Design review of a nanobody against Flavobacterium phosphoglycerate mutase

Target sequence, possibly a single domain of the enzyme: MTHNQPLNATTLFLIRHAEKLDDTKNTTLSAEGFERAEFWKNYFKDTKIDSFYSSGFQRARRTCQPMAFERDQQVNIYKNHQMDLKKIIEKKKGKTLLIVGHSNRIPTFINTLLGQEKYPEITEPEFGNLYIIKEIDGEISSQLIVPKKEENASV

Starting nanobody (VHH) sequence: QVQLQESGGGLVQTGGSLRLSCKASGRPFSEMDMAWSRQAPGKQREFVASINWDDDSTYYSGSVKGRFTVSRDNAKETVYLQMNDLKPEDSAVYYCAALVLEDAGDLYILRRYWGRGTQVTVSS

This is the structural model for those sequences.
């Protein structure tokens, strides 16, 4: 079956916080970082996102805040920098979520979900990675893309 | 809990300027990220500009960058939007918003509060 079947897909989009201003503990976005937050807003402009999640650090919050704000949507802040993607998928069946995190956390969240070491730690200066996780009827798939300027999300 | 009062809207000719104000109350002003959005009839509300409480960093949508300036006065608990070189497509109801971090048990919520809006109309 390849056509017109409704998909009850649960979709997770995971991105790293955008470029930071400096190396202080709770630093904000640099000018480049604010430009990247705008890029993500435009990239996802035609994609319904049911919930936004971010770490508590301001660089993470500010990466999704422009698009969440434009959509009149709240941002949920996961506590202790921890997120269990399996539990989120179970609670949010059929929904599309955007999750903003950190270079040393996002691959770990995904690899734990997959049960394998598929994705390495994100290195500097990788700020453009988009991890796409889909769950359909218990089957989980993942892909990593680096969207180009002027592209829109296909999901 | 948070109350926002906008003022300064009105009718202006293309190329003109207006300054909007938004007075905030109900929570400490120095802990609010403040923002402006706008909504034209039949269109979705769109982000205009924001200013963060902790470092006064600002962010602007591409459509207003270079023409609008957001600023704030903590002593007056007021955020401002200076709008220059106005165009007919800037006509909208302008809304002030505050973003406040609130503890919701299992999560924190970055909760948003809206003002009632002020009309800006730019004539050709």
């Amino acid at each position: 079956m390849t056509h017109n079947q409704p998909l009850n897909a649960t979709t997770l989009f995971l991105i790293r916080h955008a470029e930071k201003l400096d190396d202080t503990k709770n630093t904000t976005l640099s000018a480049e970082g604010f430009e990247r937050a705008e890029f993500w807003k435009n990239y996802f402009k035609d994609t319904k996102i049911d919930s936004f999640y971010s770490s508590g650090f301001q660089r993470a919050r500010r990466t999704c805040q422009p698009m969440a704000f434009e959509r009149d949507q709240q941002v949920n802040i996961y506590k202790n920098h921890q997120m269990d993607l399996k539990k989120i998928i179970e609670k949010k069946k059929g929904k599309t979520l955007l999750i903003v995190g950190h270079s040393n956390r996002i691959p770990t969240f995904i690899n734990t979900l997959l049960g394998q070491e598929k994705y390495p730690e994100i290195t500097e200066p990788e700020f453009g990675n988009l991890y796409i996780i889909k769950e359909i009827d218990g089957e989980i798939s993942s892909q990593l893309i680096v969207p180009k300027k002027e592209e829109n999300a296909s999901v | 809990q948070v109350q926002l009062q906008e003022s300064g809207g009105g009718l202006v000719q293309t190329g003109g300027s207006l300054r909007l104000s938004c007075k905030a109350s109900g929570r400490p002003f120095s802990e609010m990220d403040m923002a402006w959005s706008r909504q034209a009839p039949g269109k979705q509300r769109e982000f205009v500009a924001s200013i963060n409480w902790d470092d006064d960093s600002t962010y602007y949508s591409g459509s207003v960058k270079g023409r609008f300036t957001v600023s704030r006065d903590n002593a007056k608990e007021t955020v401002y939007l200076q709008m220059n070189d106005l165009k007919p497509e800037d006509s909208a109801v302008y809304y002030c918003a505050a973003l406040v971090l609130e503890d919701a048990g299992d999560l924190y919520i970055l909760r948003r509060y809206w003002g009632r809006g002020t009309q800006v109309t730019v004539s050709s």

Residues are numbered sequentially along each chain, not by an antibody scheme. All structures and binding outcomes here were predicted computationally, and none was measured experimentally.

The site on the target combined a helical face with a neighbouring strand. In the starting design, target Phe69 lay among binder Ala35, Ser37, Phe47, Ala97, Leu99, Arg112 and Trp114. The binder's CDR2 met target Phe34, Glu38, Gln58, Arg62 and Pro66, while CDR3 ran along the strand, pairing its backbone with target Val75 and Ile77. Each variant was made from the best design so far and compared with it.

1. The variant p.Tyr59Lys/p.Leu101Tyr was a poorer predicted binder and was dropped. In CDR2, Tyr59 had rested against target Phe34, Glu38 and Pro66 and hydrogen-bonded to Glu38, whereas Leu101 in CDR3 had only grazed target Ile77. The variant could not be placed reliably on the target, so its new contacts were unknown. Position 59 had more to lose, but neither mutation was tested alone.

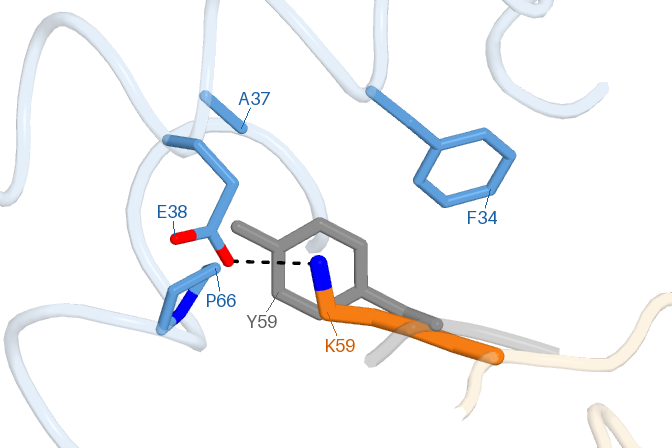
Binder p.Tyr59Lys, with the old side chain in gray, the new one in orange and target Phe34, Ala37, Glu38 and Pro66 in blue. The close-ups each come from a single predicted structure, whose polar contacts are dashed; the text counts only contacts that most of the models share.

2. The predicted effect of p.Tyr59Gln/p.Leu107Phe was strongly positive, and both mutations were carried forward. Binder Gln59 stayed against target Phe34 and Pro66 but exchanged Glu38 for Arg62, hydrogen-bonding to its side chain and backbone. In CDR3, Leu107 had touched only target Asn76, while Phe107 also reached Tyr53, Ile77, Tyr78, Met83 and Ile88. Elsewhere, binder Phe47 gained contacts with target Pro66 and Glu70, and target Arg62 bonded to binder Ser50 while losing contact with binder Asn52. An amide plausibly suited the arginine and a ring the largely hydrophobic patch, but this variant could not separate their contributions.

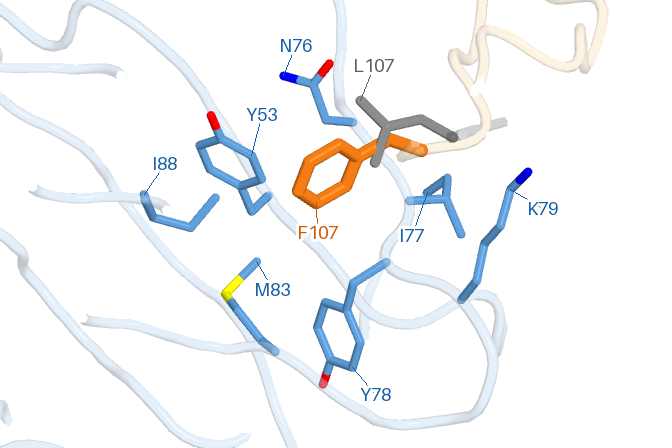
Binder p.Leu107Phe with target residues including Tyr53, Asn76, Tyr78 and Ile88.

3. With p.Phe107Ile, the nanobody was a poorer predicted binder, so Phe107 stayed. Isoleucine retained target Asn76 but lost the rest of the patch that the ring had covered. Hydrophobicity alone was apparently insufficient, perhaps because a side chain branched next to the backbone fitted this position badly.

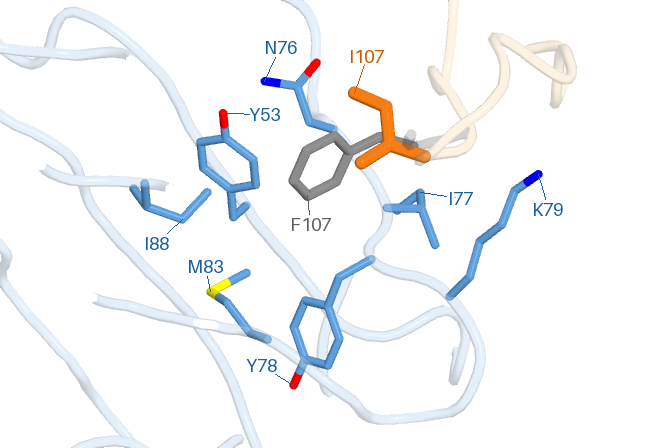
Binder p.Phe107Ile with target Tyr53, Asn76, Tyr78 and their neighbours.

4. In CDR2, p.Asn52Ser had a neutral predicted effect and was not kept. Asn52 had been hydrogen-bonding to target Gln58, whereas the shorter serine only brushed Gln58, Arg61 and Arg62. New contacts may have compensated: binder Trp53 leaned on target Arg61, and binder Asp54 formed a hydrogen bond to target Asn26 and a salt bridge with Arg61.

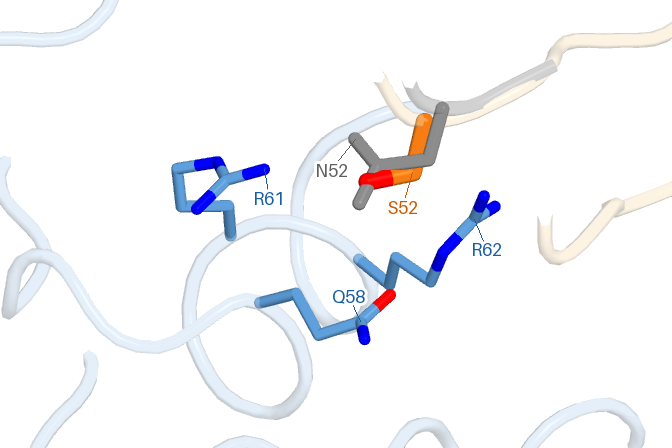
Binder p.Asn52Ser with target Gln58, Arg61 and Arg62.

5. The CDR3 mutation p.Arg111Tyr gave a poorer predicted binder and was discarded. Arg111 had no consistent target partner in the best design so far, and the tyrosine added contact with target Gln74. The contacts therefore did not explain the decline.

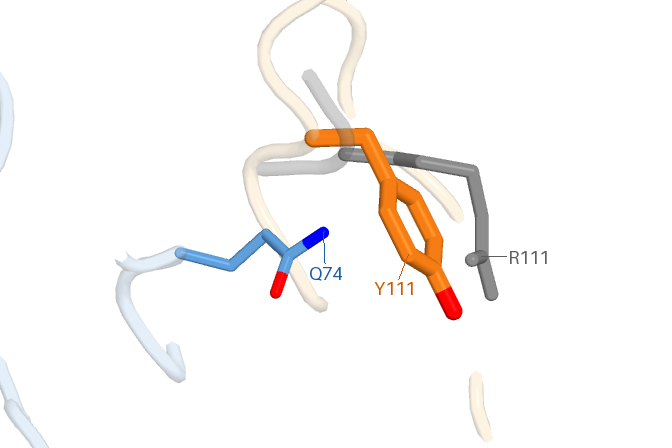
Binder p.Arg111Tyr with target Gln74.

6. For p.Phe107Trp/p.Ile109Ser, the predicted effect was strongly negative, and neither mutation was retained. Binder Phe107 had covered the patch around target Tyr78, and binder Ile109 had lain against target Gln74. No dependable binding arrangement emerged for the variant. Replacing isoleucine with a small polar residue may have loosened the strand-pairing stretch of CDR3, though the paired change left the cause open.

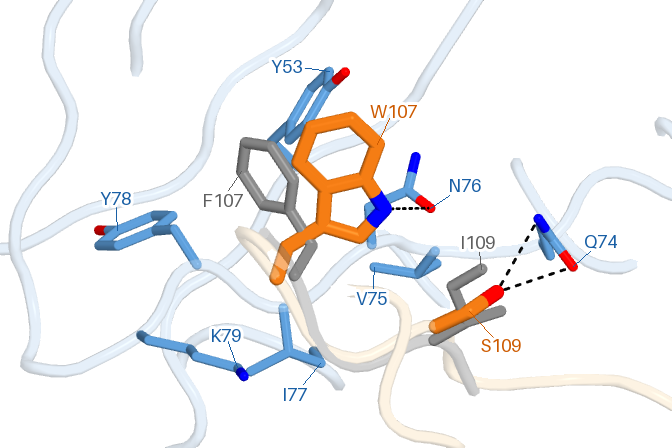
Binder p.Phe107Trp/p.Ile109Ser with target Tyr53 and the stretch from Gln74 to Lys79.

7. The variant p.Asp106Gly was a far poorer predicted binder, and Asp106 remained. This CDR3 aspartate had formed a salt bridge with target Lys91, and with glycine in its place the nanobody's position on the target became uncertain. Glycine both removed the charge and allowed more backbone freedom, either of which could have mattered.

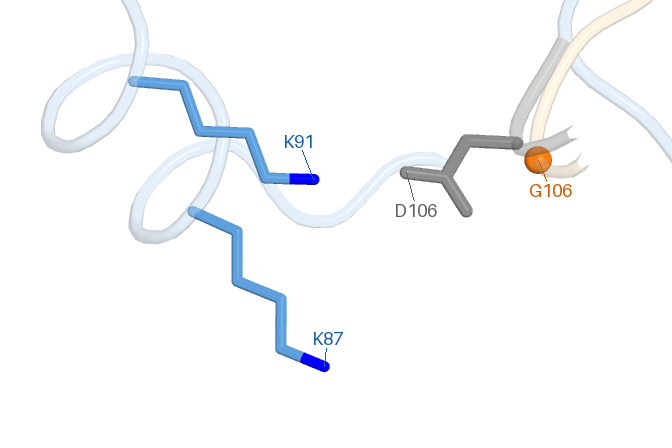
Binder p.Asp106Gly with target Lys87 and Lys91.

8. In CDR1, p.Asp33Glu produced a better predicted binder, which became the best design so far. Glutamate preserved the salt bridge with target Arg61 and added a hydrogen bond to Gln65, probably because its extra methylene gave the same charge a longer reach. Binder Trp53 also settled against target Arg61, while binder Arg112 lost its bond to the backbone of target Asp72 and its packing against Gln73.

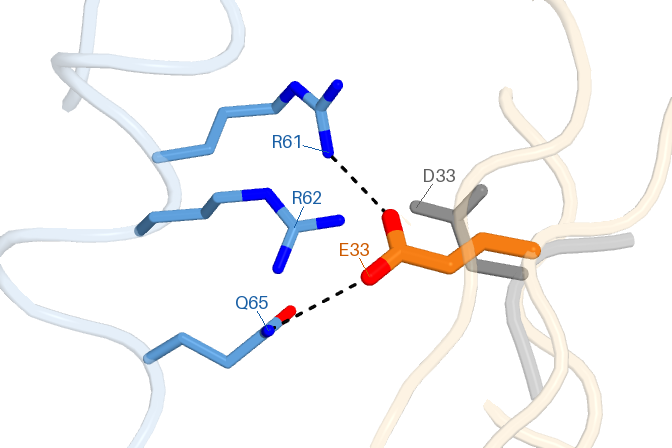
Binder p.Asp33Glu with target Arg61, Arg62 and Gln65.

9. On its own, p.Phe107Trp left predicted binding about the same and was not adopted. Tryptophan covered the same target patch as phenylalanine except for Ile77, and binder Arg112 recovered the contacts it had just lost. This tolerance suggested that the decline in variant 6 came from p.Ile109Ser or from the combination, although the background now included binder Glu33.

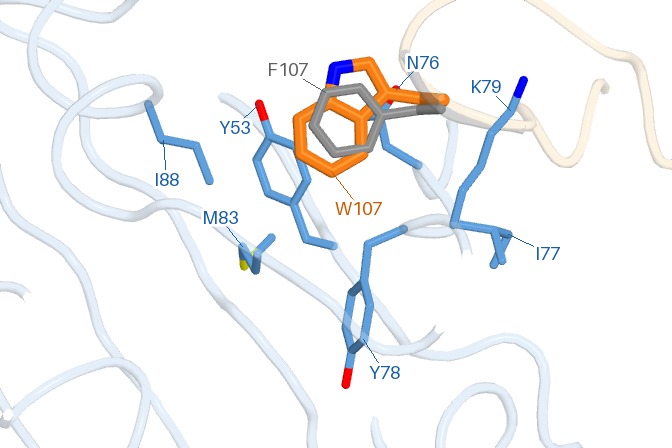
Binder p.Phe107Trp with target residues including Tyr53, Ile77, Tyr78 and Met83.

10. The predicted effect of the reversion p.Phe107Leu was neutral, and Phe107 was retained. Leucine touched target Tyr53, Asn76 and Tyr78 but fell short of Ile77, Met83 and Ile88. The ring's wider coverage thus seemed dispensable here, which pointed to binder Gln59 as the likelier source of much of the gain in variant 2. Leucine branches farther from the backbone than isoleucine, a possible reason for their different outcomes.

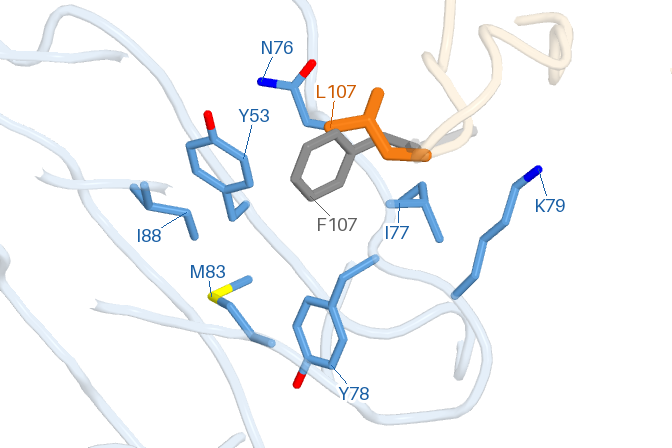
Binder p.Phe107Leu with target Tyr53, Asn76, Tyr78 and nearby residues.

11. The CDR3 variant p.Arg112Ile was a better predicted binder and was carried forward. Arg112 had lain against target Phe69, hydrogen-bonded to the backbones of Phe69 and Gln73, and formed a salt bridge with Asp72. Isoleucine kept only the Phe69 contact. In the framework, however, binder Arg45 now met target Glu70 and bonded to its backbone, and the backbone of binder Gly62 bonded to target Glu38. A compact hydrophobic group beside the phenyl ring, together with these framework contacts, apparently outweighed the lost polar interactions.

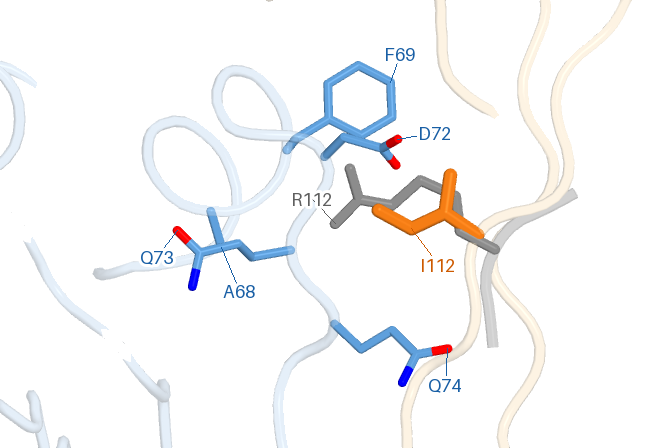
Binder p.Arg112Ile with target Ala68, Phe69, Asp72, Gln73 and Gln74.

12. Predicted binding was essentially unchanged by p.Phe107Tyr, which was set aside. Tyrosine held on to target Tyr53, Ile77 and Tyr78 but lost Asn76 and Ile88. Its hydroxyl made no hydrogen bond to the target, and the position again seemed tolerant of altered coverage.

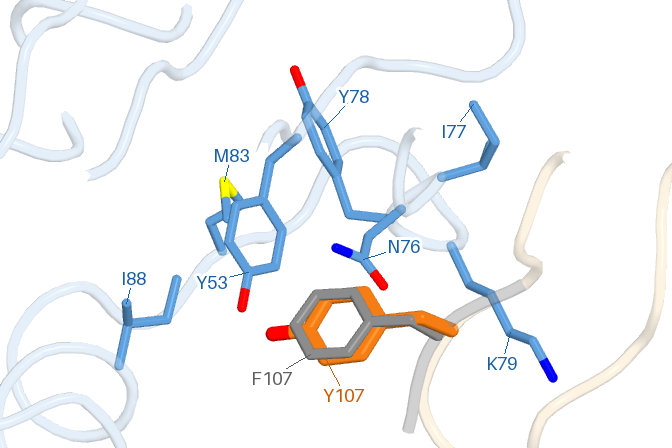
Binder p.Phe107Tyr with target residues including Tyr53, Asn76, Ile77 and Tyr78.

13. The CDR2 mutation p.Thr58Arg made neither a better nor a poorer predicted binder and was not kept. Threonine had skimmed target Phe34 and Arg62, and arginine skimmed only Phe34, as might be expected at the edge of an interface. Contacts of binder Leu101 with target Ile77 and of binder Ile109 with target Gln74 also disappeared, at no evident cost.

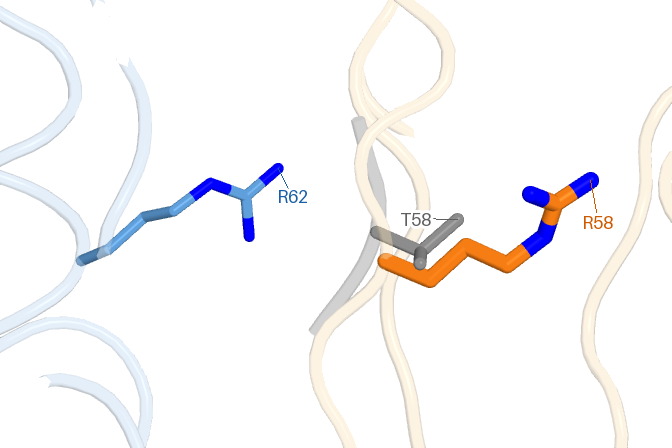
Binder p.Thr58Arg with target Arg62.

14. With p.Ile112Asp, the predicted effect was negative, so Ile112 stayed. Aspartate gave up target Phe69 for Gln74 and brought a negative charge close to target Asp72. Binder Ser37 also lost target Phe69, and binder Arg45 left target Glu70 for a salt bridge with Asp72. Charge repulsion and reduced packing around Phe69 were the likely causes, and new contacts from binder Leu110 to target Arg61 and Ile77 did not make up for them.

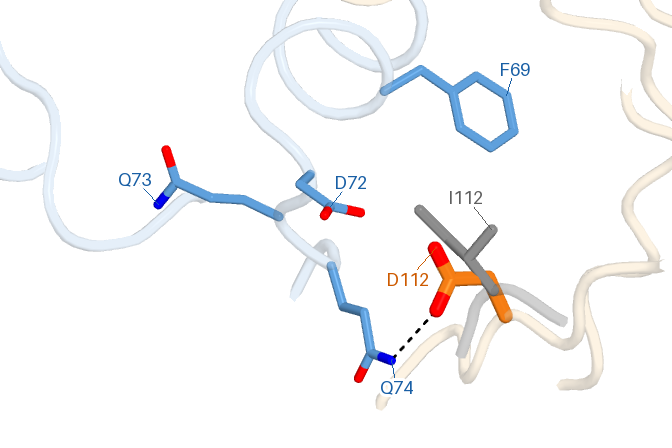
Binder p.Ile112Asp with target Phe69, Asp72, Gln73 and Gln74.

15. In CDR3, p.Tyr108Lys had a neutral predicted effect and was not taken forward. Lysine lost the tyrosine's side-chain contacts with target Ile77 and Lys79 but preserved the backbone-to-backbone hydrogen bond with Ile77. This suggested that the position contributed mainly through its main chain.

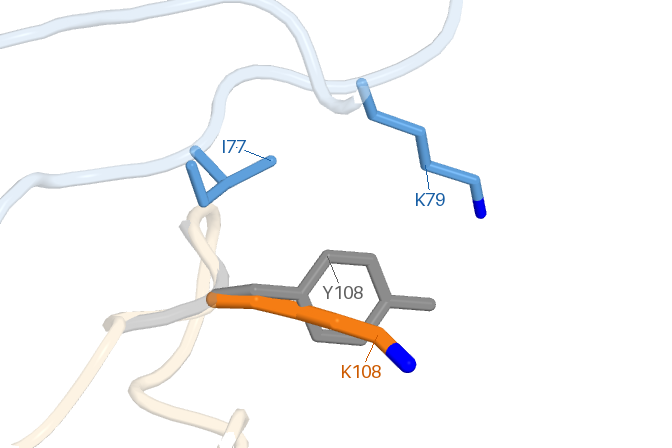
Binder p.Tyr108Lys with target Ile77 and Lys79.

16. The variant p.Tyr108Leu was a comparable predicted binder, and Tyr108 remained. Leucine reproduced both the backbone bond to target Ile77 and the packing against Ile77 and Lys79. Binder Trp53 lost contact with target Arg61, as did binder Leu101 with target Ile77. The result again fitted a position where backbone pairing mattered more than side-chain identity.

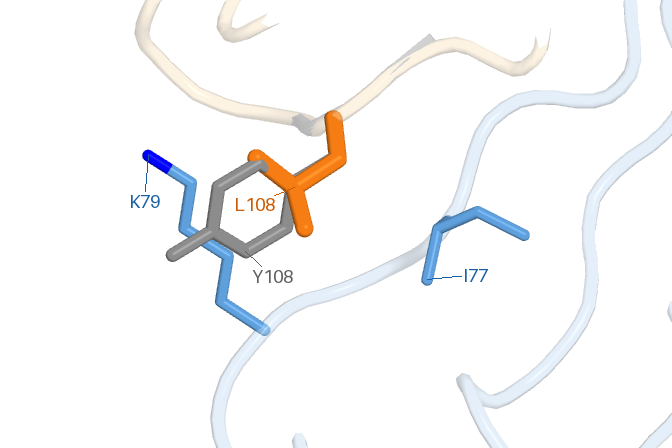
Binder p.Tyr108Leu with target Ile77 and Lys79.

The best design overall was variant 11, which carried p.Asp33Glu/p.Tyr59Gln/p.Leu107Phe/p.Arg112Ile. It was a far better predicted binder than the starting nanobody, and its interface was modelled with confidence.

Final sequence: QVQLQESGGGLVQTGGSLRLSCKASGRPFSEMEMAWSRQAPGKQREFVASINWDDDSTQYSGSVKGRFTVSRDNAKETVYLQMNDLKPEDSAVYYCAALVLEDAGDFYILRIYWGRGTQVTVSS

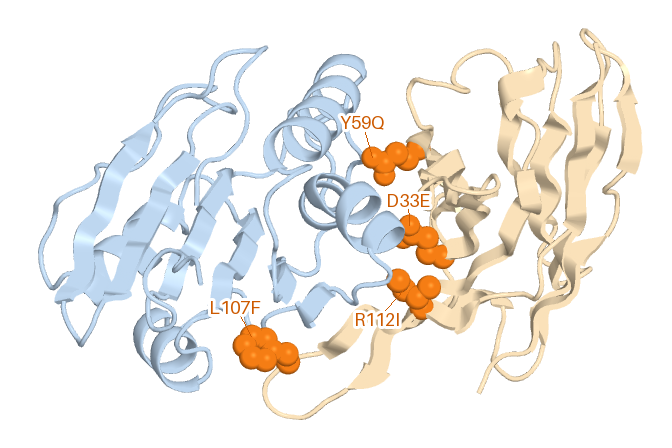
The whole final complex, with the target in pale blue, the binder in pale orange and the side chains that differ from the start as orange spheres.

On the helical face, the predictions favored a largely hydrophobic surround for target Phe69, supplied by binder Ala35, Ser37, Phe47, Ala97, Leu99, Ile112 and Trp114. At binder position 112, isoleucine did better than either charged residue tried. The target's nearby arginines were best met by polar partners of suitable reach: glutamate at binder position 33 for Arg61 and, probably, glutamine at 59 for Arg62.

Along the strand, the favored designs paired the backbones of binder residues 108 and 110 with target Ile77 and Val75, and kept binder Asp106 opposite target Lys91. Binder position 107 accepted phenylalanine, tryptophan, tyrosine or leucine, while the substitutions tried at 52, 58 and 108 made little difference. The predictions argued against glycine at binder position 106, isoleucine at 107, tyrosine at 111 and an aspartate at 112 beside target Asp72. Binder Lys59, Tyr101 and Ser109 also warranted caution, although each was seen only in a double mutant.